# Side-chain replacements in an antibody Fv against a bacterial recombinase

The target is a recombinase from Gammaproteobacteria, possibly a single domain of it. Its site spans helices and loops and mixes hydrophobic with polar side chains.

Target sequence: MNKADKARFDALTDQGCIVCRLVLSVWTPPDIHHLRSGVGMGQRSGHERTIPLCHTHHQGQWGIHAMGTRAWEAHFGYSEERLLTITNALLRGEQCEA

Starting Fv: VH: QVQLKESGPGLVAPSQSLSITCTVSGFSLTRYGVNWVRQPPGKGLEWLGMITGSGRTFYNSALKSRLSISKDNSKSQVFLKMNSLHTDDTARYYCARIKGPELDYWGQGTTLTVSS VL: DIQMTQSPASLSASVGETVTITCRASGNIMSYLAWYQQKQGKSPQLLVYYASELADGVPSRFSGSGSGTQYSLKINSLQPEDFGSYYCQHLGSGPRTFGGGTKLEIK

This is the structural model for those sequences.
């Protein structure tokens, strides 16, 4: 993992779970989730296509891995791509909620 | 080790103002938010409001005109102020840490009595 | 504001029995609900978050369930230490209201 990737992941950790931030207005310690959308057969998501998700929204009963991407996006009303856009805007210091 | 401790005046006359301090340790107020909750004697829990890591505040709509929550991150302190006290404000007051949506650590509470 | 209706207000039960406490929200709260236990003279303690996730150290005889507007806390095989008060709380955006509480007493 190079210096840029480590800096990104540290910044995502400081940002907190993006769903908790947008839906609940709280900071929650996150895991780093690699987007599953936009990955073709035989390809892997790059470290730049990551969003911060807490256990509950990542691996828990209501998490993207447990529900699957389509059901999860329908349930929370955000696509992975939209969340990535918001996450990157927050990293650049752009205006966002909470 | 995460700890929260409330401190306040104990006894206050009606129409006066309340100031309670929540002193925290073991976590940063720049990340974790803090809720305020009260419990009148023999009754249930009532949510008062919260302050987020970024400093945004949210209040119980019925009490909003009388409540103010603020903090000092460098002193690890959160402050609850309530104006125009009346005897119905007699309660035990708690601060609690927000982790995710839940309140995972609570202080022991401090009792406020509003009496002549 | 979301209102939380908790029932029953009080409940008497014997050690070994199974009990269920319910919370009804006035609108969909998307499983953003916690359950707390409060023993006499003590601060509340988290039992369940996100409707069904057990907090660390909580015995498996406790379980939470529900979605939308209807939620339940079930306590299997009651133990002496389970008697006390129980509260649900809405944890979503807006006021984070508590249910009215359920006092669980030994029969």
């Amino acid at each position: 993992m190079n210096k840029a990737d480590k800096a990104r992941f540290d910044a995502l950790t400081d940002q907190g779970c993006i769903v908790c931030r947008l839906v609940l207005s709280v900071w929650t310690p996150p895991d780093i989730h690699h987007l599953r959308s936009g990955v073709g057969m035989g390809q892997r998501s790059g470290h730049e296509r990551t969003i911060p998700l807490c256990h509950t929204h990542h691996q828990g009963q209501w998490g993207i891995h447990a529900m699957g991407t389509r059901a999860w996006e329908a349930h929370f009303g955000y696509s992975e791509e939209r969340l990535l856009t918001i996450t990157n805007a927050l990293l650049r210091g752009e205006q966002c909620e909470a | 080790q995460v700890q929260l401790k409330e401190s306040g005046p104990g006894l206050v006359a009606p129409s006066q103002s309340l100031s309670i301090t929540c002193t925290v340790s073991g976590f940063s107020l720049t990340r974790y938010g803090v809720n305020w909750v009260r419990q009148p004697p023999g009754k249930g829990l009532e949510w008062l409001g919260m302050i987020t890591g970024s400093g945004r505040t949210f209040y119980n709509s019925a009490l909003k005109s009388r409540l103010s929550i603020s903090k000092d991150n460098s002193k690890s302190q959160v402050f609850l102020k309530m104006n125009s006290l009346h005897t119905d404000d007699t309660a035990r007051y708690y601060c609690a840490r927000i982790k995710g949506p839940e309140l995972d650590y609570w202080g022991q509470g401090t009792t406020l009595t509003v009496s002549s | 504001d979301i209102q939380m209706t908790q029932s029953p207000a009080s409940l008497s039960a014997s050690v070994g029995e199974t009990v269920t406490i319910t919370c009804r929200a006035s609108g969909n709260i998307m499983s953003y609900l916690a359950w707390y236990q409060q023993k006499q003279g003590k601060s509340p303690q988290l039992l369940v978050y996100y409707a069904s996730e057990l907090a660390d150290g909580v015995p498996s005889r406790f379980s939470g369930s529900g979605s939308g507007t209807q939620y339940s806390l079930k306590i299997n095989s009651l133990q002496p230490e389970d008697f006390g008060s129980y509260y649900c709380q809405h944890l979503g955006s807006g006021p984070r209201t508590f249910g009215g509480g359920t006092k669980l007493e030994i029969k």

Numbering is sequential along each chain. The site includes target D14, V23 to P29, H55 to H57, Q61, W62, H75 and F76. All structures and binding effects are computed rather than measured. Each candidate is built on and compared with the baseline, the best design so far.

## Heavy-chain F58S and G100F

Carrying heavy-chain F58S and G100F, the binder is predicted to attach less firmly. In the baseline, heavy-chain F58 rests against target S25, and the heavy-chain G100 backbone hydrogen-bonds to target T28. The candidate has no reliable pose and is dropped; lost packing or crowding by the new ring could be responsible.

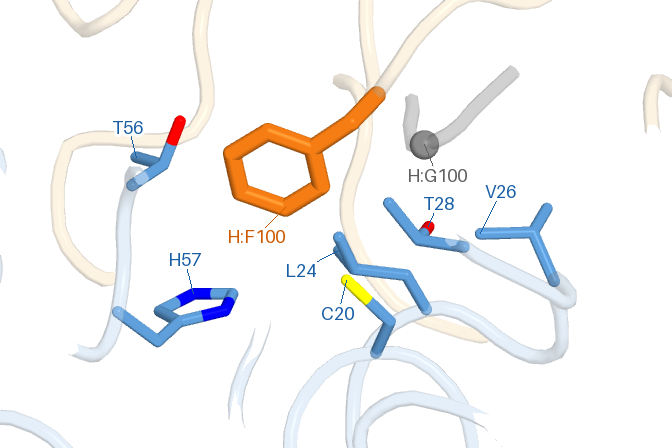
Heavy-chain G100F near target L24, T28 and T56, with the old residue gray, the new orange and the target blue. Only one of the repeated predictions is pictured each time, with dashes for its possible hydrogen bonds; the text counts only contacts that most of the models share.

## Heavy-chain Y32L and light-chain Y32N

In silico, affinity with heavy-chain Y32L and light-chain Y32N declines sharply. The heavy-chain tyrosine lies against target W27 and P29, while the light-chain tyrosine meets target V23, L24 and F76 and hydrogen-bonds to H57. The candidate cannot be placed with confidence, perhaps because smaller side chains leave these surfaces uncovered. Both tyrosines stay.

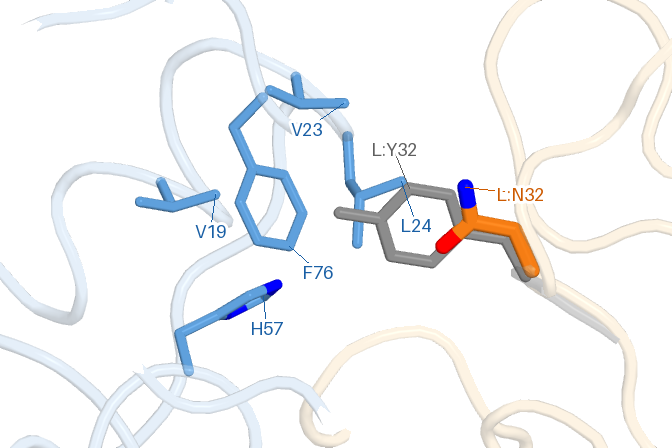
Light-chain Y32N laid onto the baseline pose, near target L24, H57 and F76.

## Heavy-chain K99G and light-chain L91M

With heavy-chain K99G and light-chain L91M applied, predicted binding is enhanced, and both enter the baseline. The glycine gives up the lysine's packing against target P29, and the methionine, like the leucine, only grazes target L24. Light-chain Y32 and E53 gain packing against target H57 and Q61, respectively, while heavy-chain G100 loses its bond to target T28. A more flexible loop may let the interface resettle, although neither replacement is tested alone.

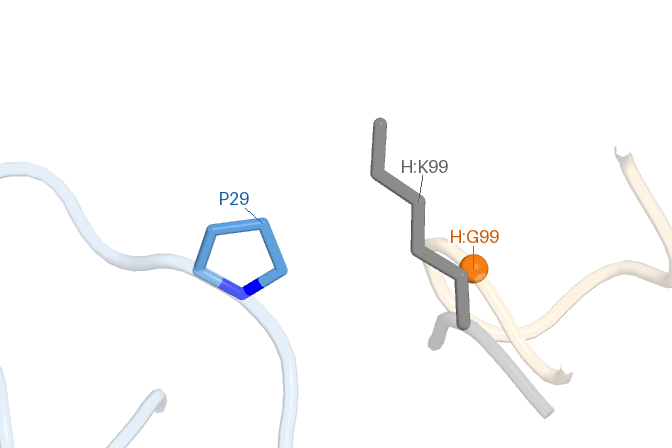
Heavy-chain K99G beside target P29.

## Heavy-chain R31T and light-chain R96Y

Carrying heavy-chain R31T and light-chain R96Y, the binder is expected to attach less firmly. Heavy-chain R31 forms a salt bridge with target D14 and leans on W27, whereas threonine only skims W27 and P29. Light-chain position 96 loses its marginal contact with target L24 and V26. The pose shifts, trading several contacts and bringing heavy-chain R56 near the similarly charged target R21. Poorer charge pairing may explain the decline, and the baseline stands.

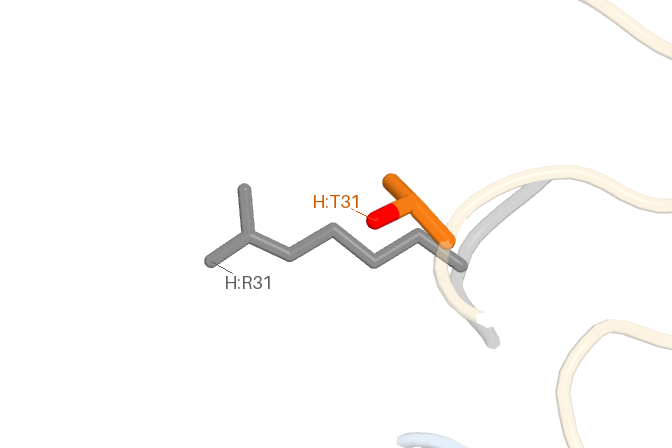
Heavy-chain R31T, with the baseline binder laid onto the new pose.

## Heavy-chain T52F and light-chain S31D

Computed affinity with heavy-chain T52F and light-chain S31D falls far below the baseline. The threonine lightly touches target S25, and the serine sits against target W62. No dependable pose emerges, so excess bulk near the loop and a charge beside the tryptophan remain conjectures. Neither replacement is kept.

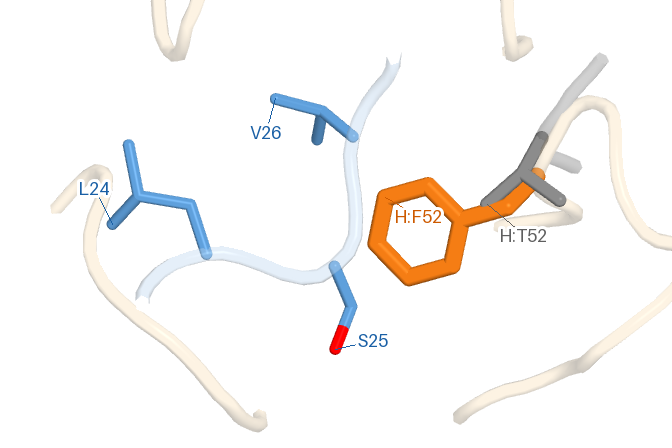
Heavy-chain T52F near target L24, S25 and V26.

## Light-chain S31A and Y50D

With light-chain S31A and Y50D applied, modelled binding is enhanced, and both are carried forward. Alanine preserves the contact with target W62. Aspartate keeps the tyrosine's packing against target T56 and backbone bond to W62, and adds a hydrogen bond to T56, suggesting that a short acceptor suits this spot. Heavy-chain G100 also gains a backbone bond to target T56, and light-chain M30 reaches target H75.

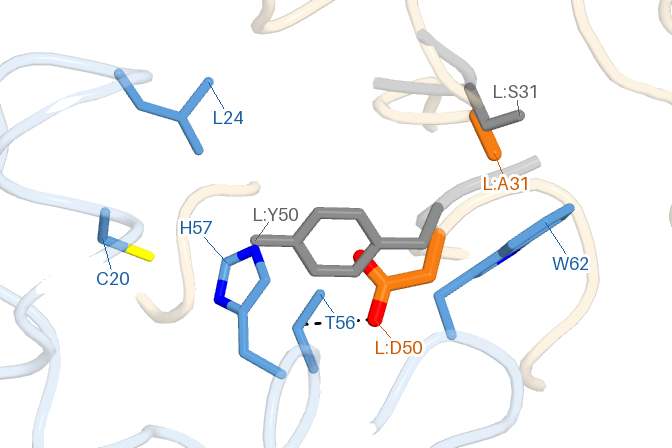
Light-chain Y50D and S31A near target T56, H57 and W62.

## Light-chain Y32V and S52M

Carrying light-chain Y32V and S52M, the binder is predicted to attach far less firmly. Valine probably cannot span target V23, L24, H57 and F76 as tyrosine does, and methionine lacks the hydroxyl with which serine bonds to target Q61. The candidate's pose is uncertain, and it is set aside.

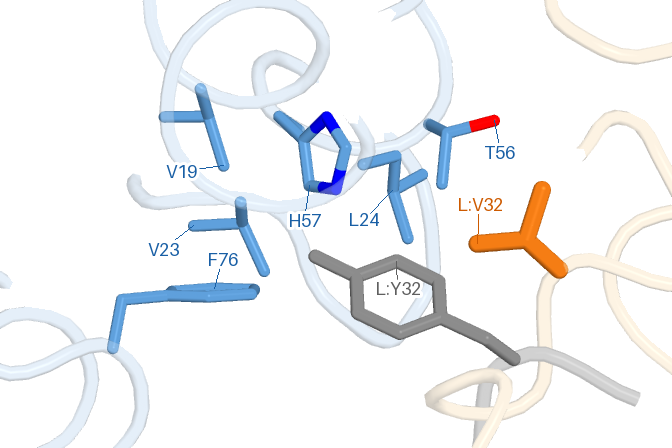
Light-chain Y32V near target V23, L24, H57 and F76.

## Heavy-chain G100D and light-chain Y32F

In silico, affinity with heavy-chain G100D and light-chain Y32F drops steeply, leaving the baseline unchanged. Phenylalanine retains the ring but cannot hydrogen-bond to target H57, while aspartate may disturb the glycine's backbone bond to target T56. No trustworthy pose is available, and either replacement could be responsible.

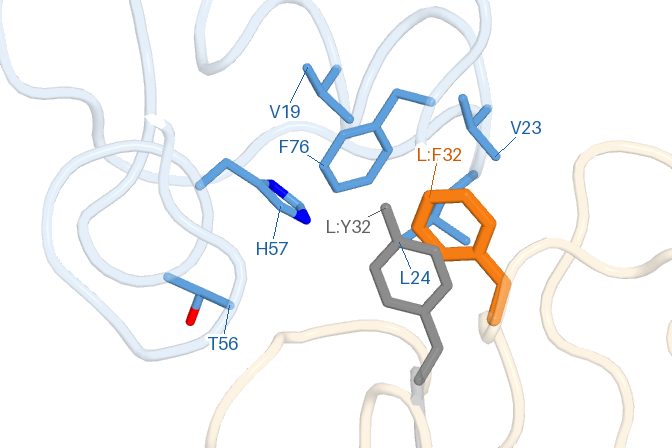
Light-chain Y32F near target L24, T56 and H57.

## Light-chain Y32D and S52Y

With light-chain Y32D and S52Y applied, predicted binding is greatly reduced, and both are discarded. The pose is unresolved, but aspartate would put a charge against hydrophobic target V23, L24 and F76, and tyrosine may be too long to reproduce the serine's bond to target Q61.

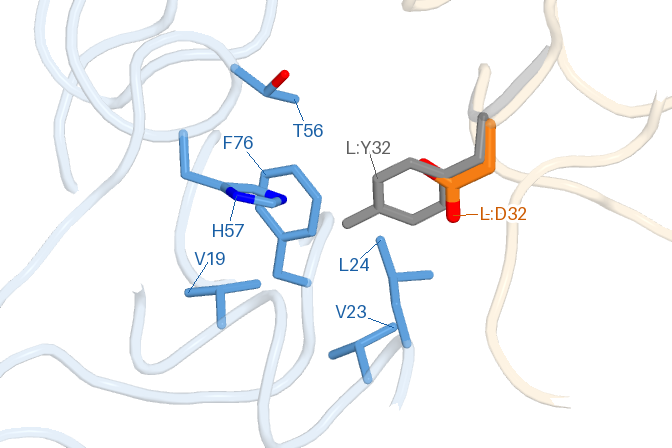
Light-chain Y32D laid onto the baseline pose, near target V23, L24 and F76.

## Light-chain M30K and M91I

Carrying light-chain M30K and M91I, the binder is expected to attach more firmly and becomes the baseline. Light-chain M30 packs against target H75 and F76, whereas lysine only brushes H75; the isoleucine still just grazes target L24. Light-chain Y49 gains contact with target H55, and light-chain S93 bonds to the target V23 backbone. Meanwhile, light-chain Y32 loses target V23, and light-chain R96 loses its bond to the target L24 backbone. This exchange does not clearly explain the gain.

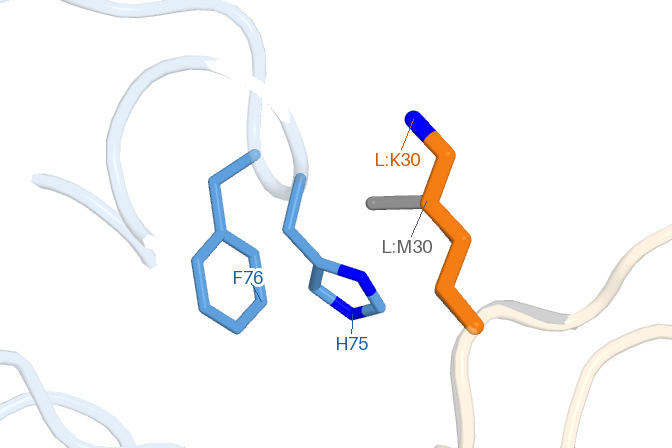
Light-chain M30K beside target H75 and F76.

## Heavy-chain R31V and light-chain D50Q

Computed affinity with heavy-chain R31V and light-chain D50Q declines severely, so the baseline holds. Valine cannot form the salt bridge to target D14, and the longer glutamine may fit target T56 less well than aspartate. Without a reliable pose, both explanations are tentative.

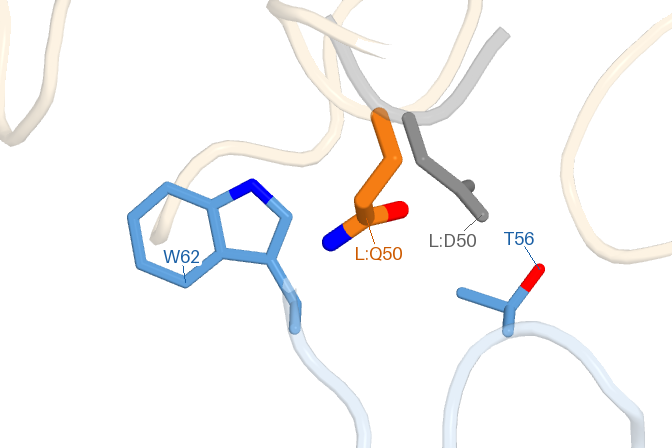
Light-chain D50Q beside target T56 and W62.

## Light-chain Y32N and Y49M

With light-chain Y32N and Y49M applied, modelled binding is much reduced. The candidate removes one ring from target L24, H57 and F76 and another, in the framework, from target H55. It finds no convincing pose, plausibly for want of aromatic packing, and is dropped.

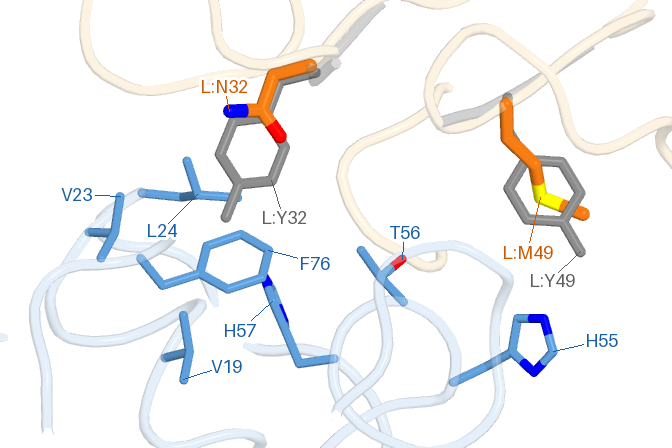
Light-chain Y32N and Y49M laid onto the baseline pose, near target L24, H55, H57 and F76.

## Heavy-chain Y32F and light-chain Y32F

Carrying Y32F in both chains, the binder is predicted to attach far less firmly. Only the hydroxyls are removed, yet the pose becomes uncertain. The light-chain hydroxyl bonds to target H57, whereas the heavy-chain tyrosine simply packs against target W27, making the light-chain loss the likelier, though unproven, cause. The baseline is retained.

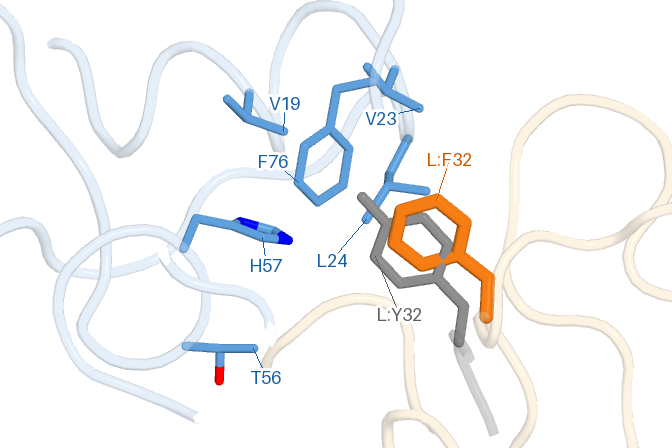
Light-chain Y32F near target L24, H57 and F76.

## Heavy-chain G33A and light-chain S52G

In silico, affinity with heavy-chain G33A and light-chain S52G improves, and both join the baseline. Alanine lightly touches target V26, where glycine makes no steady contact. Light-chain G52 still bonds to target Q61, now through its backbone, so the serine hydroxyl appears dispensable. At target T56, heavy-chain P101 gains packing as heavy-chain G100 loses its backbone bond. These modest changes single out neither replacement.

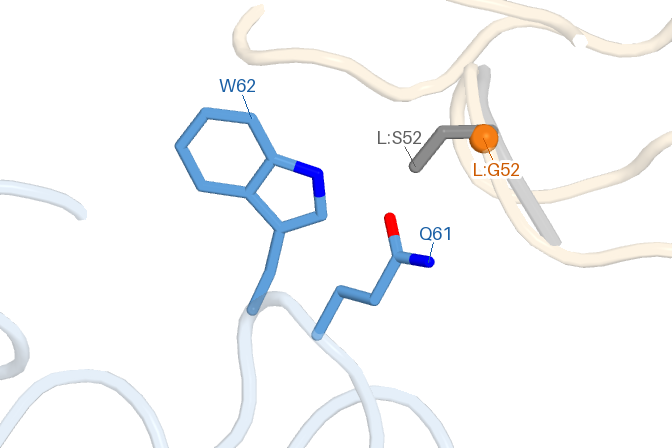
Light-chain S52G beside target Q61 and W62.

## Heavy-chain I98L and G100D

With heavy-chain I98L and G100D applied, predicted binding is greatly reduced, and neither is kept. Leucine maintains contact with target V26, aspartate meets target P29, and heavy-chain R56 gains a bond to target S25. However, heavy-chain P101 loses target L24 and T56, and light-chain S67 loses target W62. Since every candidate replacing heavy-chain G100 fares worse, a side chain there may displace the loop.

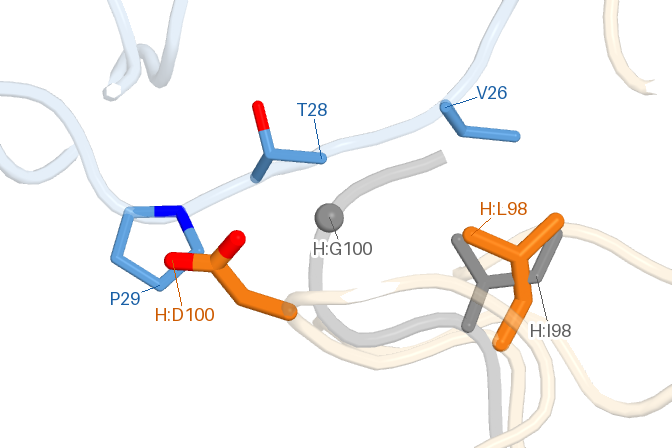
Heavy-chain I98L and G100D near target V26, T28 and P29.

## The resulting design and its interface

The best design combines heavy-chain G33A and K99G with light-chain M30K, S31A, Y50D, S52G and L91I. Its predicted binding is far better than the starting Fv's, and its interface is confidently modelled.

Final Fv: VH: QVQLKESGPGLVAPSQSLSITCTVSGFSLTRYAVNWVRQPPGKGLEWLGMITGSGRTFYNSALKSRLSISKDNSKSQVFLKMNSLHTDDTARYYCARIGGPELDYWGQGTTLTVSS VL: DIQMTQSPASLSASVGETVTITCRASGNIKAYLAWYQQKQGKSPQLLVYDAGELADGVPSRFSGSGSGTQYSLKINSLQPEDFGSYYCQHIGSGPRTFGGGTKLEIK

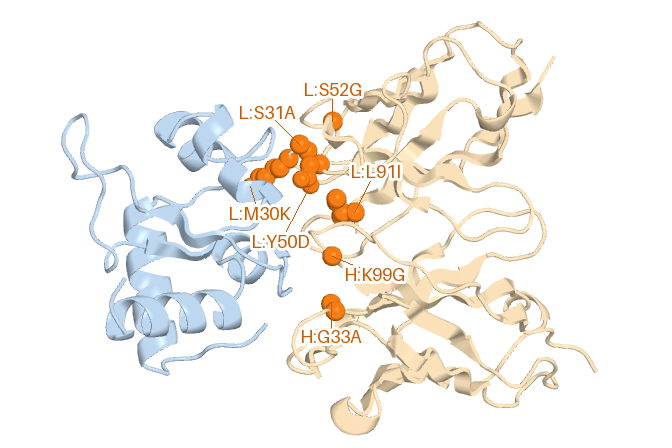
The final complex, with the target pale blue, the binder pale orange and the side chains that differ from the start as orange spheres.

The predictions most consistently favor tyrosine at light-chain 32, with its ring against target L24, H57 and F76 and its hydroxyl bonded to H57. They also favor arginine at heavy-chain 31, opposite target D14, and compact residues around target T56, Q61 and W62, namely light-chain A31, D50 and G52. Aromatic or nonpolar heavy-chain Y32, M50, F58, I98 and P101 cover target L24 to W27, while polar heavy-chain T52 and S54 bond to the target A98 backbone.

Because the replacements come in pairs, individual assignments remain inferences. Within that limit, the predictions disfavor replacing light-chain Y32, losing the salt bridge, adding a side chain at heavy-chain 100, or placing bulk at position 52 of either chain.